Side-chain substitutions in a nanobody directed at a Campylobacter glutamine amidotransferase domain

The target was a glutamine amidotransferase domain-containing protein from Campylobacter, possibly a single domain of it, with the sequence: MKVGVISKLIKSSYGETMQAIDLRFCPILEQNGFKTNLLIYGKTPNLKELDAVIISGGNDLNSLISNDINAARDEFETIVLNECLKLNLPILGICKGAQSLANILGAKFKKIDNHVGVHEILWRNGKKFEVNSYHNWAIEYNLNGEILATSSDNTVEAFINNDKKIIGAMWHFEREETLSAASKEIFKIFKELK

The starting binder was a nanobody (VHH) of 122 residues: QVQLVESGGGSVQAGGSLRLSCAASGSTDSIDAMGWYRQAPGKQRELVAAIADAGFTNYADFVKGRFTISRDNAKNTVYLQMNSLKPEDTAVYYCKALSLSTSGGDRLEGYWGQGTQVTVSS

Structure prediction before any mutation:
Amino acid sequence: MKVGVISKLIKSSYGETMQAIDLRFCPILEQNGFKTNLLIYGKTPNLKELDAVIISGGNDLNSLISNDINAARDEFETIVLNECLKLNLPILGICKGAQSLANILGAKFKKIDNHVGVHEILWRNGKKFEVNSYHNWAIEYNLNGEILATSSDNTVEAFINNDKKIIGAMWHFEREETLSAASKEIFKIFKELK
Amino acid sequence: QVQLVESGGGSVQAGGSLRLSCAASGSTDSIDAMGWYRQAPGKQRELVAAIADAGFTNYADFVKGRFTISRDNAKNTVYLQMNSLKPEDTAVYYCKALSLSTSGGDRLEGYWGQGTQVTVSS
């Protein structure tokens, strides 16, 4: 499954804007049946040659924390995601990427303090999983989609919209020592959106 | 290319409202999103709001529900309704059109309007 990957943006100590992605992100995806292509900021991607797009974590929504880096990330995402919706391409968002997709689905966000590190999620079938997340903003329930998982404080941890072919997860699969059952389920559902 | 014509700027008292318009013309089929940026004297240009062709929106955090971006698909025109204006909103407001497929080059292109002045008096 050929996937375009949207990386995060960072500033160097000299003020240069750079693309960055956790070195574990793409190799874990490729071990799980994805062929990864990093999308280049400022370059026109050939989305018609892709089966789907995956949005990495890192940065913040510019609507939550405004700065030039977050605005640039959101701008690139807006263009790519608009084209994905036109082409009916599946989209998976991880952490900040999930928040971008939740925003498309009309979600609101709440600042939180207790979703940093390992915490428990409740899957829609009643099973509990431990995940590793690193976010200070929770997705609230009022999004146009189905809730796949919640945390113990009833915030959204994973969601899907089948009509738009959108799936989001608030945890970082790339930070897991062993890929969790929750992350494997996300990948399975994402492949089925094709 | 794409030409952008802005209108609706002006002077208003704090707490007042303005509505900005940006009409796109030319090669508009490739436009994926349109948006508004602003630049106050001595500051960098910053995103205010954007709207994708598919209808979803992005706002800067300082908007805090005061501004609403919308579009008229038939006219390739976007609007910025600005309510509860503050002196801090004083800036030149620029329309930007965003595209993935421009000129066949390897670069994304943004098209800019000339800007319209918004001045908010206390």

The site centered on a helical stretch of the target from Ala71 to Lys86, where the acidic Glu75 and Glu83 lay among Thr78, Ile79, Leu81, Asn82 and Leu85. Target residues Asn103 and Ile104 adjoined it, as did loops bearing Gly42 to Thr44 and Asn62 to Ser66. The nanobody met this surface with its three complementarity-determining regions (CDRs) and part of its framework. Residues are numbered sequentially along each chain, not by an antibody scheme.

All structures and effects on binding described here came from a structure prediction model and are presumably reasonable guesses, not measurements. Each step made one substitution in the binder and was compared with the reference, the best design up to that point.

Step 1. The substitution A52Q enlarged a CDR2 alanine that rested against the target's Asn82. Predicted affinity fell sharply. The model could no longer place the binder with confidence, so no new contacts could be assigned. Position 52 probably lay too close to the helix to accommodate a glutamine.

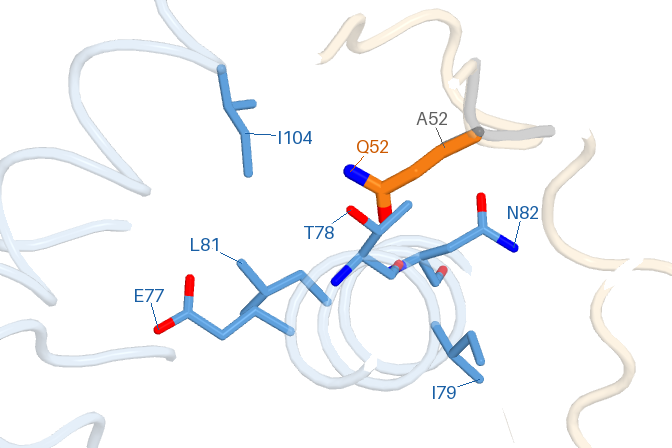
A52Q is laid onto the earlier design's pose near target Thr78, Ile79, Leu81 and Asn82, with the old side chain gray, the new one orange and target residues blue. Dashes in these pictures mark polar contacts in a single prediction; the text goes by what most predictions agree on, which may be fewer bonds.

Step 2. Leu100 of CDR3, which lay against target Thr44, Ile79 and Glu83, was exchanged for tryptophan (L100W). The variant ranked worse. The indole kept the contacts with Thr44 and Glu83 but lost Ile79, and elsewhere the binder's Asn58 gave up its hydrogen bond to target Thr78. A broad, rigid ring apparently fitted the space between loop and helix less well than leucine.

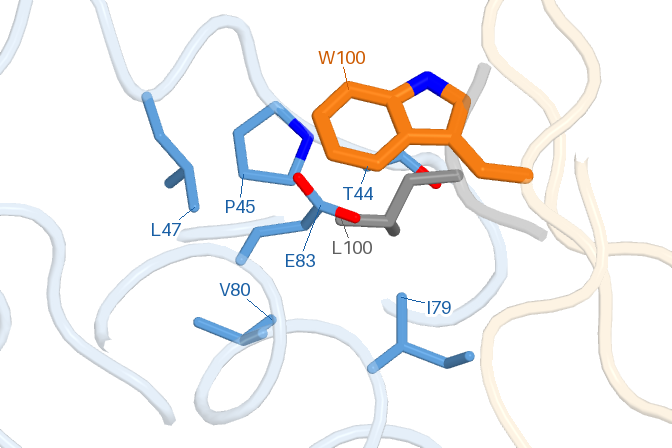
L100W is shown with target Thr44, Ile79, Glu83 and their neighbors.

Step 3. L98D put a carboxylate in place of a CDR3 leucine that touched target Glu75 and Ile79. The result was a large predicted loss. The binder adopted a different pose, in which Asp98 paired with target Arg124 and lay near target Glu146. In the original pose the aspartate would have faced an acid and a hydrocarbon side chain, a combination that probably made the site untenable.

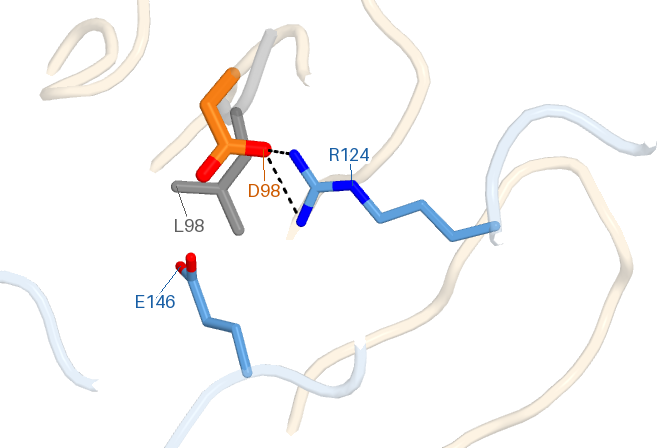
L98D is shown beside target Arg124 and Glu146, with the old binder laid onto the variant's pose.

Step 4. In L108N, an amide replaced a CDR3 leucine that contacted target Gly42, Lys43, Phe76 and Ile79 and made a main-chain hydrogen bond with Gly42. Predicted affinity was essentially unchanged, and the starting design remained the reference. Asn108 retained only the Ile79 contact, while the binder's Arg107 moved against Gly42. That rearrangement may have compensated, or the leucine may have contributed less than its contacts suggested.

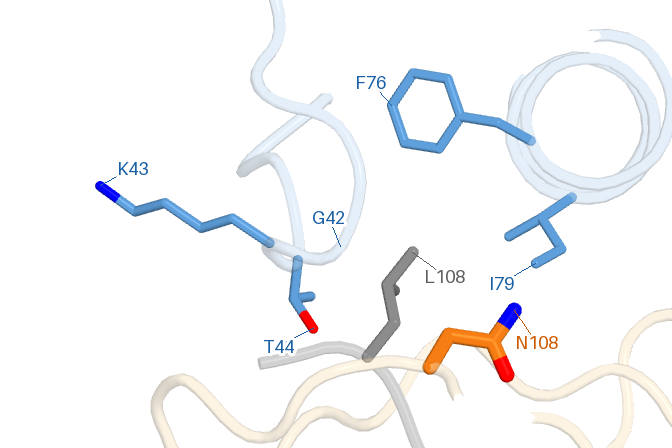
L108N is shown with target Gly42, Lys43, Thr44, Phe76 and Ile79.

Step 5. L100E introduced an acid at the leucine that bridged target Thr44, Ile79 and Glu83. It was disfavored by the calculation. Glu100 touched only Thr44 and brought its charge near Glu83, and the binder's Asp32 and Asp53 each lost a hydrogen bond to target Asn82. Repulsion may have contributed, but the feature shared with the tryptophan variant was the loss of Ile79, which suggested that leucine's nonpolar fit mattered.

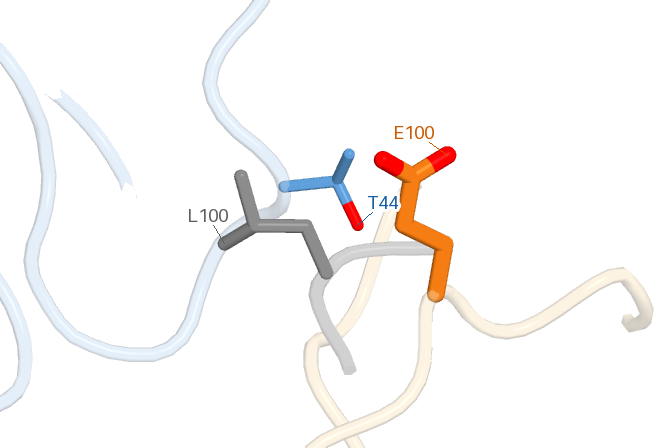
L100E is shown beside target Thr44, with the old binder laid onto the variant's pose.

Step 6. Asp32 of CDR1 packed against target Ile79 and Glu83, close to the latter's like charge, and hydrogen-bonded to target Asn82. Its replacement by proline (D32P) gave a predicted gain, and the variant became the reference. The pose shifted, leaving Pro32 in contact with Ile79 alone. The binder's Ala33 also reached Ile79, and its Asp53 now bonded to Asn82 through the side chain, though nearer to Glu83. Binder residues Thr57 and Tyr59 lost main-chain hydrogen bonds. Removing an acid from directly against Glu83 plausibly outweighed these costs.

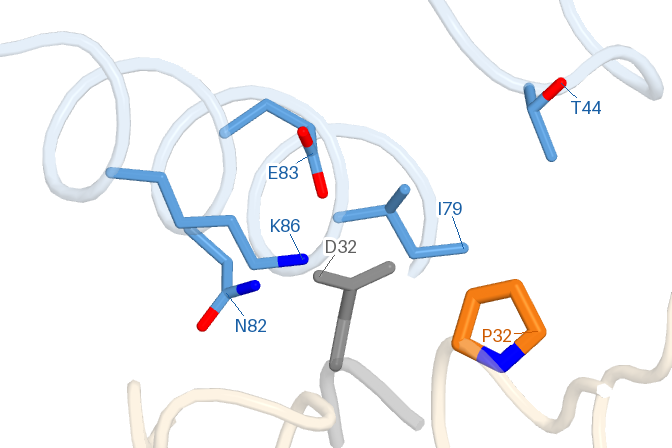
D32P is shown with target Thr44, Ile79, Asn82, Glu83 and Lys86.

Step 7. G110R added a long basic side chain at a CDR3 glycine that had no persistent contact with the target. The design ranked about the same and was not retained. Arg110 formed a salt bridge with target Glu75, while the binder's Ala33 and Ala54 lost contact with target Ile79 and Lys86, respectively. Glu75 already had a partner in the binder's Lys96, so a further cation may have had little to add.

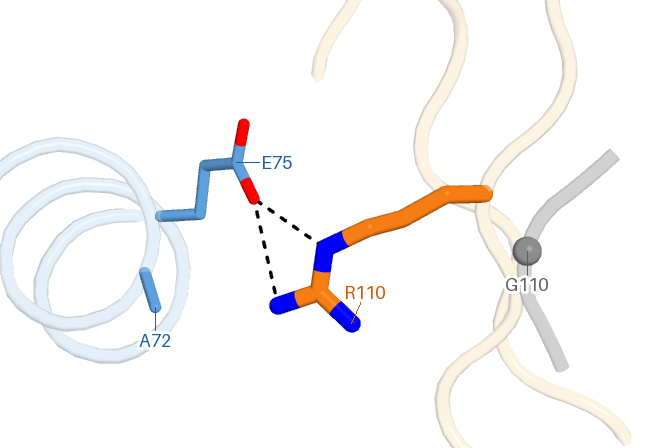
G110R is shown with target Ala72 and Glu75.

Step 8. A52I placed a branched hydrocarbon at the alanine facing target Asn82. This was computed to be strongly unfavorable, and no reliable pose emerged. Since polar glutamine and nonpolar isoleucine had both fared badly, size was the likelier constraint than polarity.

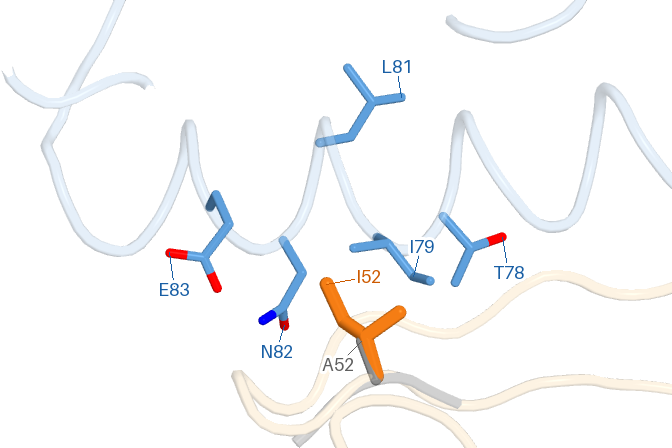
A52I is laid onto the earlier design's pose near target Thr78, Ile79, Leu81, Asn82 and Glu83.

Step 9. Phe56 of CDR2 covered target Thr78, Leu81, Asn82, Leu85 and Ile104, and its main chain hydrogen-bonded to Asn82. With asparagine in its place (F56N), predicted affinity fell steeply. The model found no dependable arrangement of the complex. A small amide presumably could not bury this largely nonpolar patch as the phenyl ring had, pointing to Phe56 as a hydrophobic anchor.

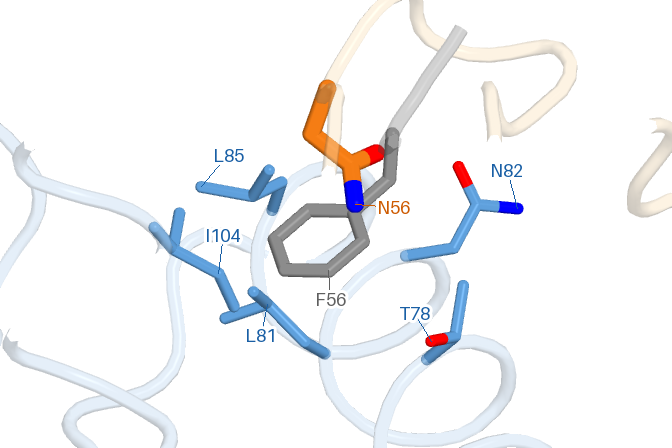
F56N is shown with target Thr78, Leu81, Asn82, Leu85 and Ile104.

Step 10. D53L removed the CDR2 carboxylate that hydrogen-bonded to target Asn82 and formed a salt bridge with target Lys86, while lying near target Glu83. The variant ranked far worse. Its binding mode was left uncertain. Leucine resembles aspartate in its branching but can make neither polar interaction, and relief from the nearby acid was evidently no compensation.

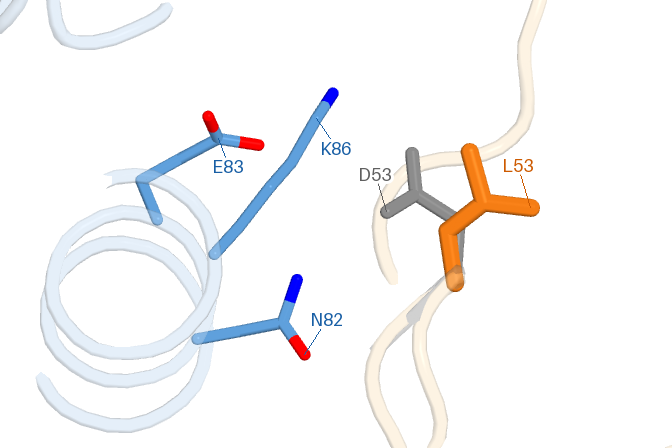
D53L is shown with target Asn82, Glu83 and Lys86.

Step 11. The conservative substitution D106E lengthened a CDR3 acid that packed and ion-paired with target Lys43 and shared a main-chain hydrogen bond with target Thr44. A predicted loss followed. Glu106 preserved all of these interactions, so the contacts did not explain the result. The greater flexibility of glutamate was one possible cost.

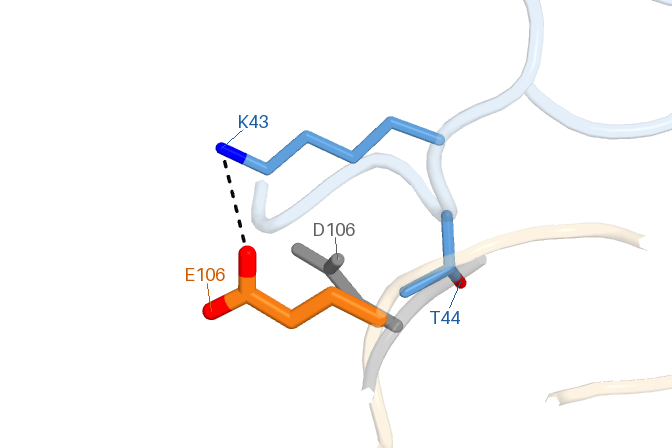
D106E is shown with target Lys43 and Thr44.

Step 12. P32S exchanged the CDR1 proline, which leaned on target Ile79, for a small hydroxyl side chain. The calculation showed no clear preference, and proline was kept. The pose shifted, with Ser32 still touching Ile79 and adding a hydrogen bond to target Glu83. That two such different neutral residues performed alike suggested that the gain in step 6 came from removing aspartate more than from proline's rigidity.

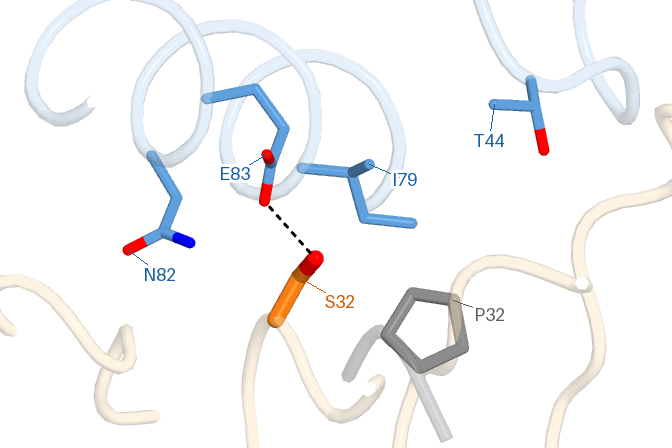
P32S is shown with target Thr44, Ile79, Asn82 and Glu83.

Step 13. D53K reversed the charge of the aspartate that engaged target Asn82 and Lys86 in the vicinity of Glu83. The calculation strongly disfavored it. Lys53 found no lasting partner, not even Glu83, and the binder's Ala54 lost its main-chain hydrogen bond to Asn82. As with leucine, the aspartate's polar interactions were forfeited, and repulsion from Lys86 may have added to the penalty.

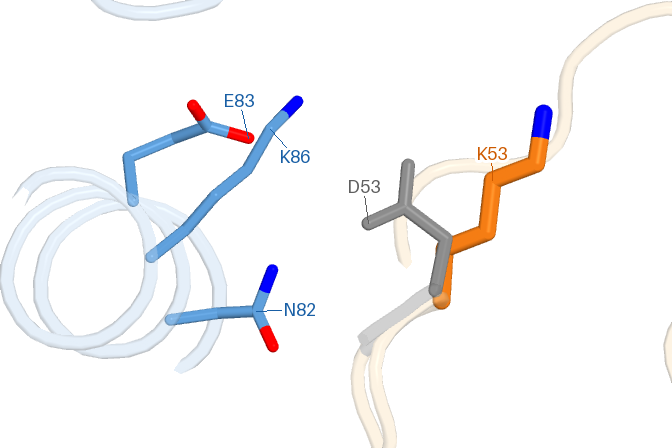
D53K is shown with target Asn82, Glu83 and Lys86.

Step 14. In D53G, the side chain bonded to target Asn82 and Lys86 was deleted altogether. Predicted affinity again fell a long way. Gly53 made no stable contact with the target. Because glycine adds neither bulk nor charge, the simplest explanation for all three substitutions at this position was the missing carboxylate.

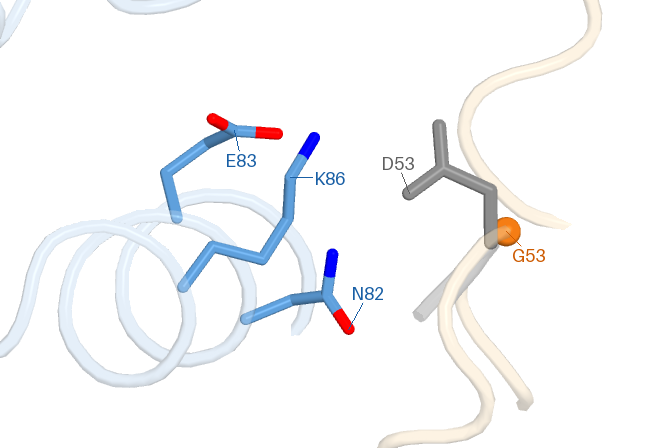
D53G is shown with target Asn82, Glu83 and Lys86.

Step 15. T57A trimmed a CDR2 threonine that had no regular contact with the target in the reference. Predicted affinity rose, and this design, carrying D32P and T57A, became the reference. Ala57 likewise stayed clear of the target, and the neighboring Asn58 lost its hydrogen bond to target Thr78. The contacts offered no explanation for the gain, although an effect on the conformation of CDR2 was conceivable.

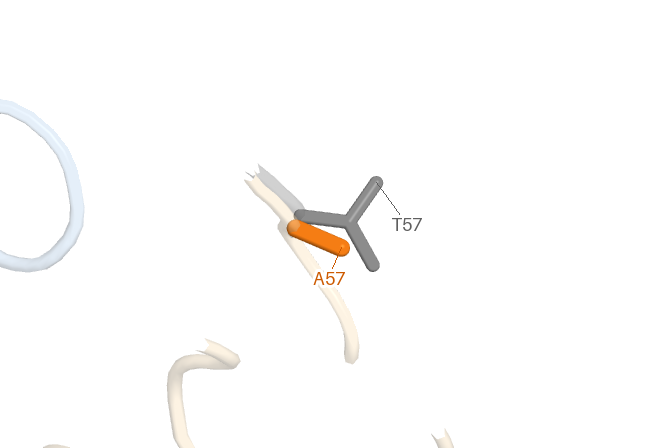
T57A is shown with no target residue close enough to be drawn.

Step 16. Y59F removed the hydroxyl from a CDR2 tyrosine that only grazed target Ser63 and Asn103. The substitution was computed to be neutral and was not carried forward. Phe59 made the same marginal contacts, implying that the hydroxyl did little at this edge of the interface.

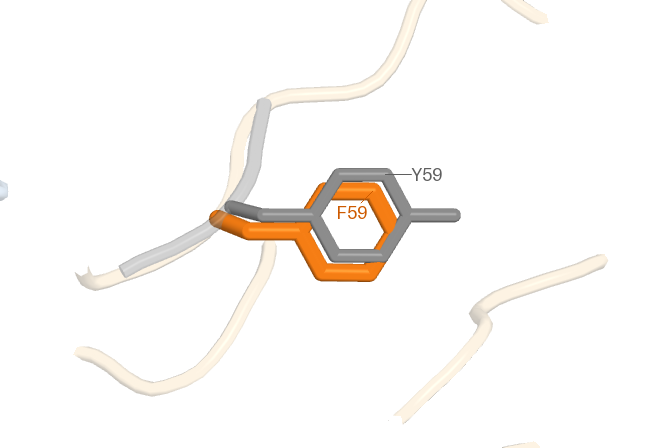
Y59F is shown without target residues, none being near enough to draw.

Step 17. Ala33 of CDR1 had been in contact with target Ile79, and A33L extended its side chain. The change was favored by the calculation, and the variant became the reference. Leu33 reached target Glu75 and Thr78 as well as Ile79, spanning adjacent turns of the helix. It probably filled space that alanine had left vacant, burying more surface without introducing a charge.

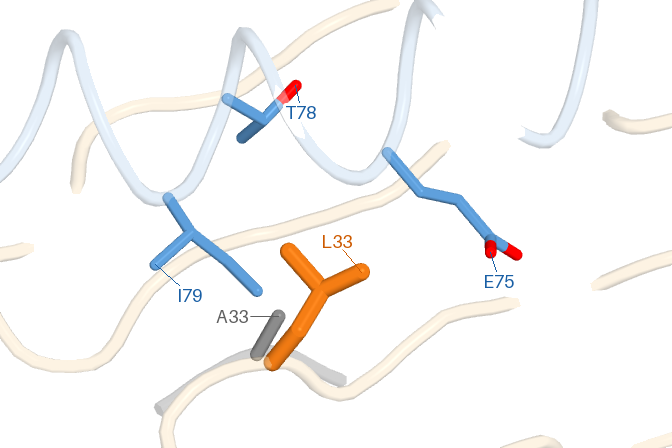
A33L is shown with target Glu75, Thr78 and Ile79.

Step 18. L98V shortened the CDR3 leucine, which in this reference packed against target Glu75. The variant ranked worse and was set aside. Val98 scarcely reached Glu75 or Ile79. The binder's Tyr37 and Ala52 also lost contact with target Ala71 and Thr78, respectively, and Phe56 lost its hydrogen bond to target Asn82. Taken with the aspartate result, this suggested that the position needed both nonpolar character and leucine's reach.

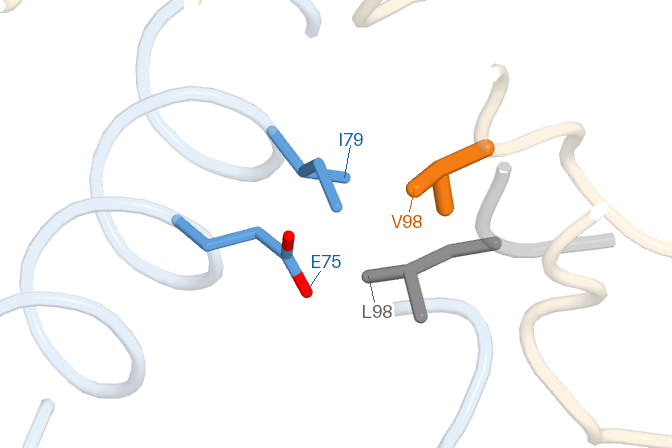
L98V is shown with target Glu75 and Ile79.

The best design was that of step 17, combining D32P, T57A and A33L. It ranked far better than the starting nanobody, and its interface was predicted with confidence. Its sequence was: QVQLVESGGGSVQAGGSLRLSCAASGSTDSIPLMGWYRQAPGKQRELVAAIADAGFANYADFVKGRFTISRDNAKNTVYLQMNSLKPEDTAVYYCKALSLSTSGGDRLEGYWGQGTQVTVSS

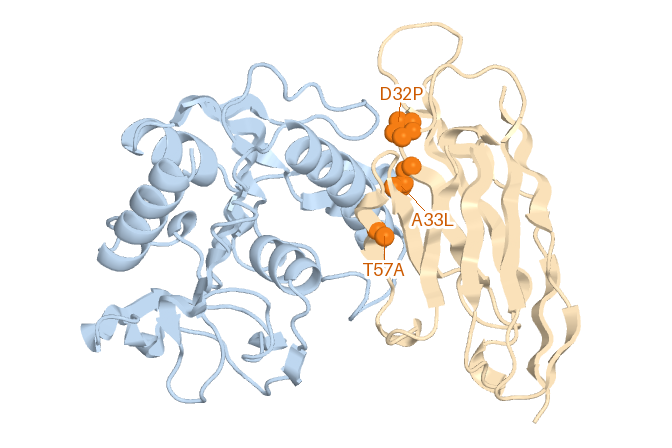
The whole final complex is shown with the target pale blue, the binder pale orange and the side chains that differ from the start as orange spheres.

The predictions favored a binder that fitted closely along the target helix from Glu75 to Lys86. CDR2 supplied three especially sensitive positions: a small residue at 52 against target Asn82, an aspartate at 53 to engage Asn82 and Lys86, and a large hydrophobic ring at 56 over target Leu81, Leu85 and Ile104. Leucine was the preferred residue among those tried at binder positions 33, 98 and 100, and a neutral proline or serine suited position 32. The binder's Tyr37 and Lys96 provided polar partners for target Glu75, although neither was varied. Aspartate was preferred to glutamate at 106, opposite target Lys43, and alanine to threonine at 57, for reasons that remained unclear.

The calculations argued against bulk at binder position 52, loss of the carboxylate at 53 or the ring at 56, a shorter side chain at 98 and tryptophan at 100. They also disfavored acids at 32, 98 and 100, which faced target Glu75 or Glu83. The substitutions tried at 59, 108 and 110 made little predicted difference, even when one of them added a salt bridge.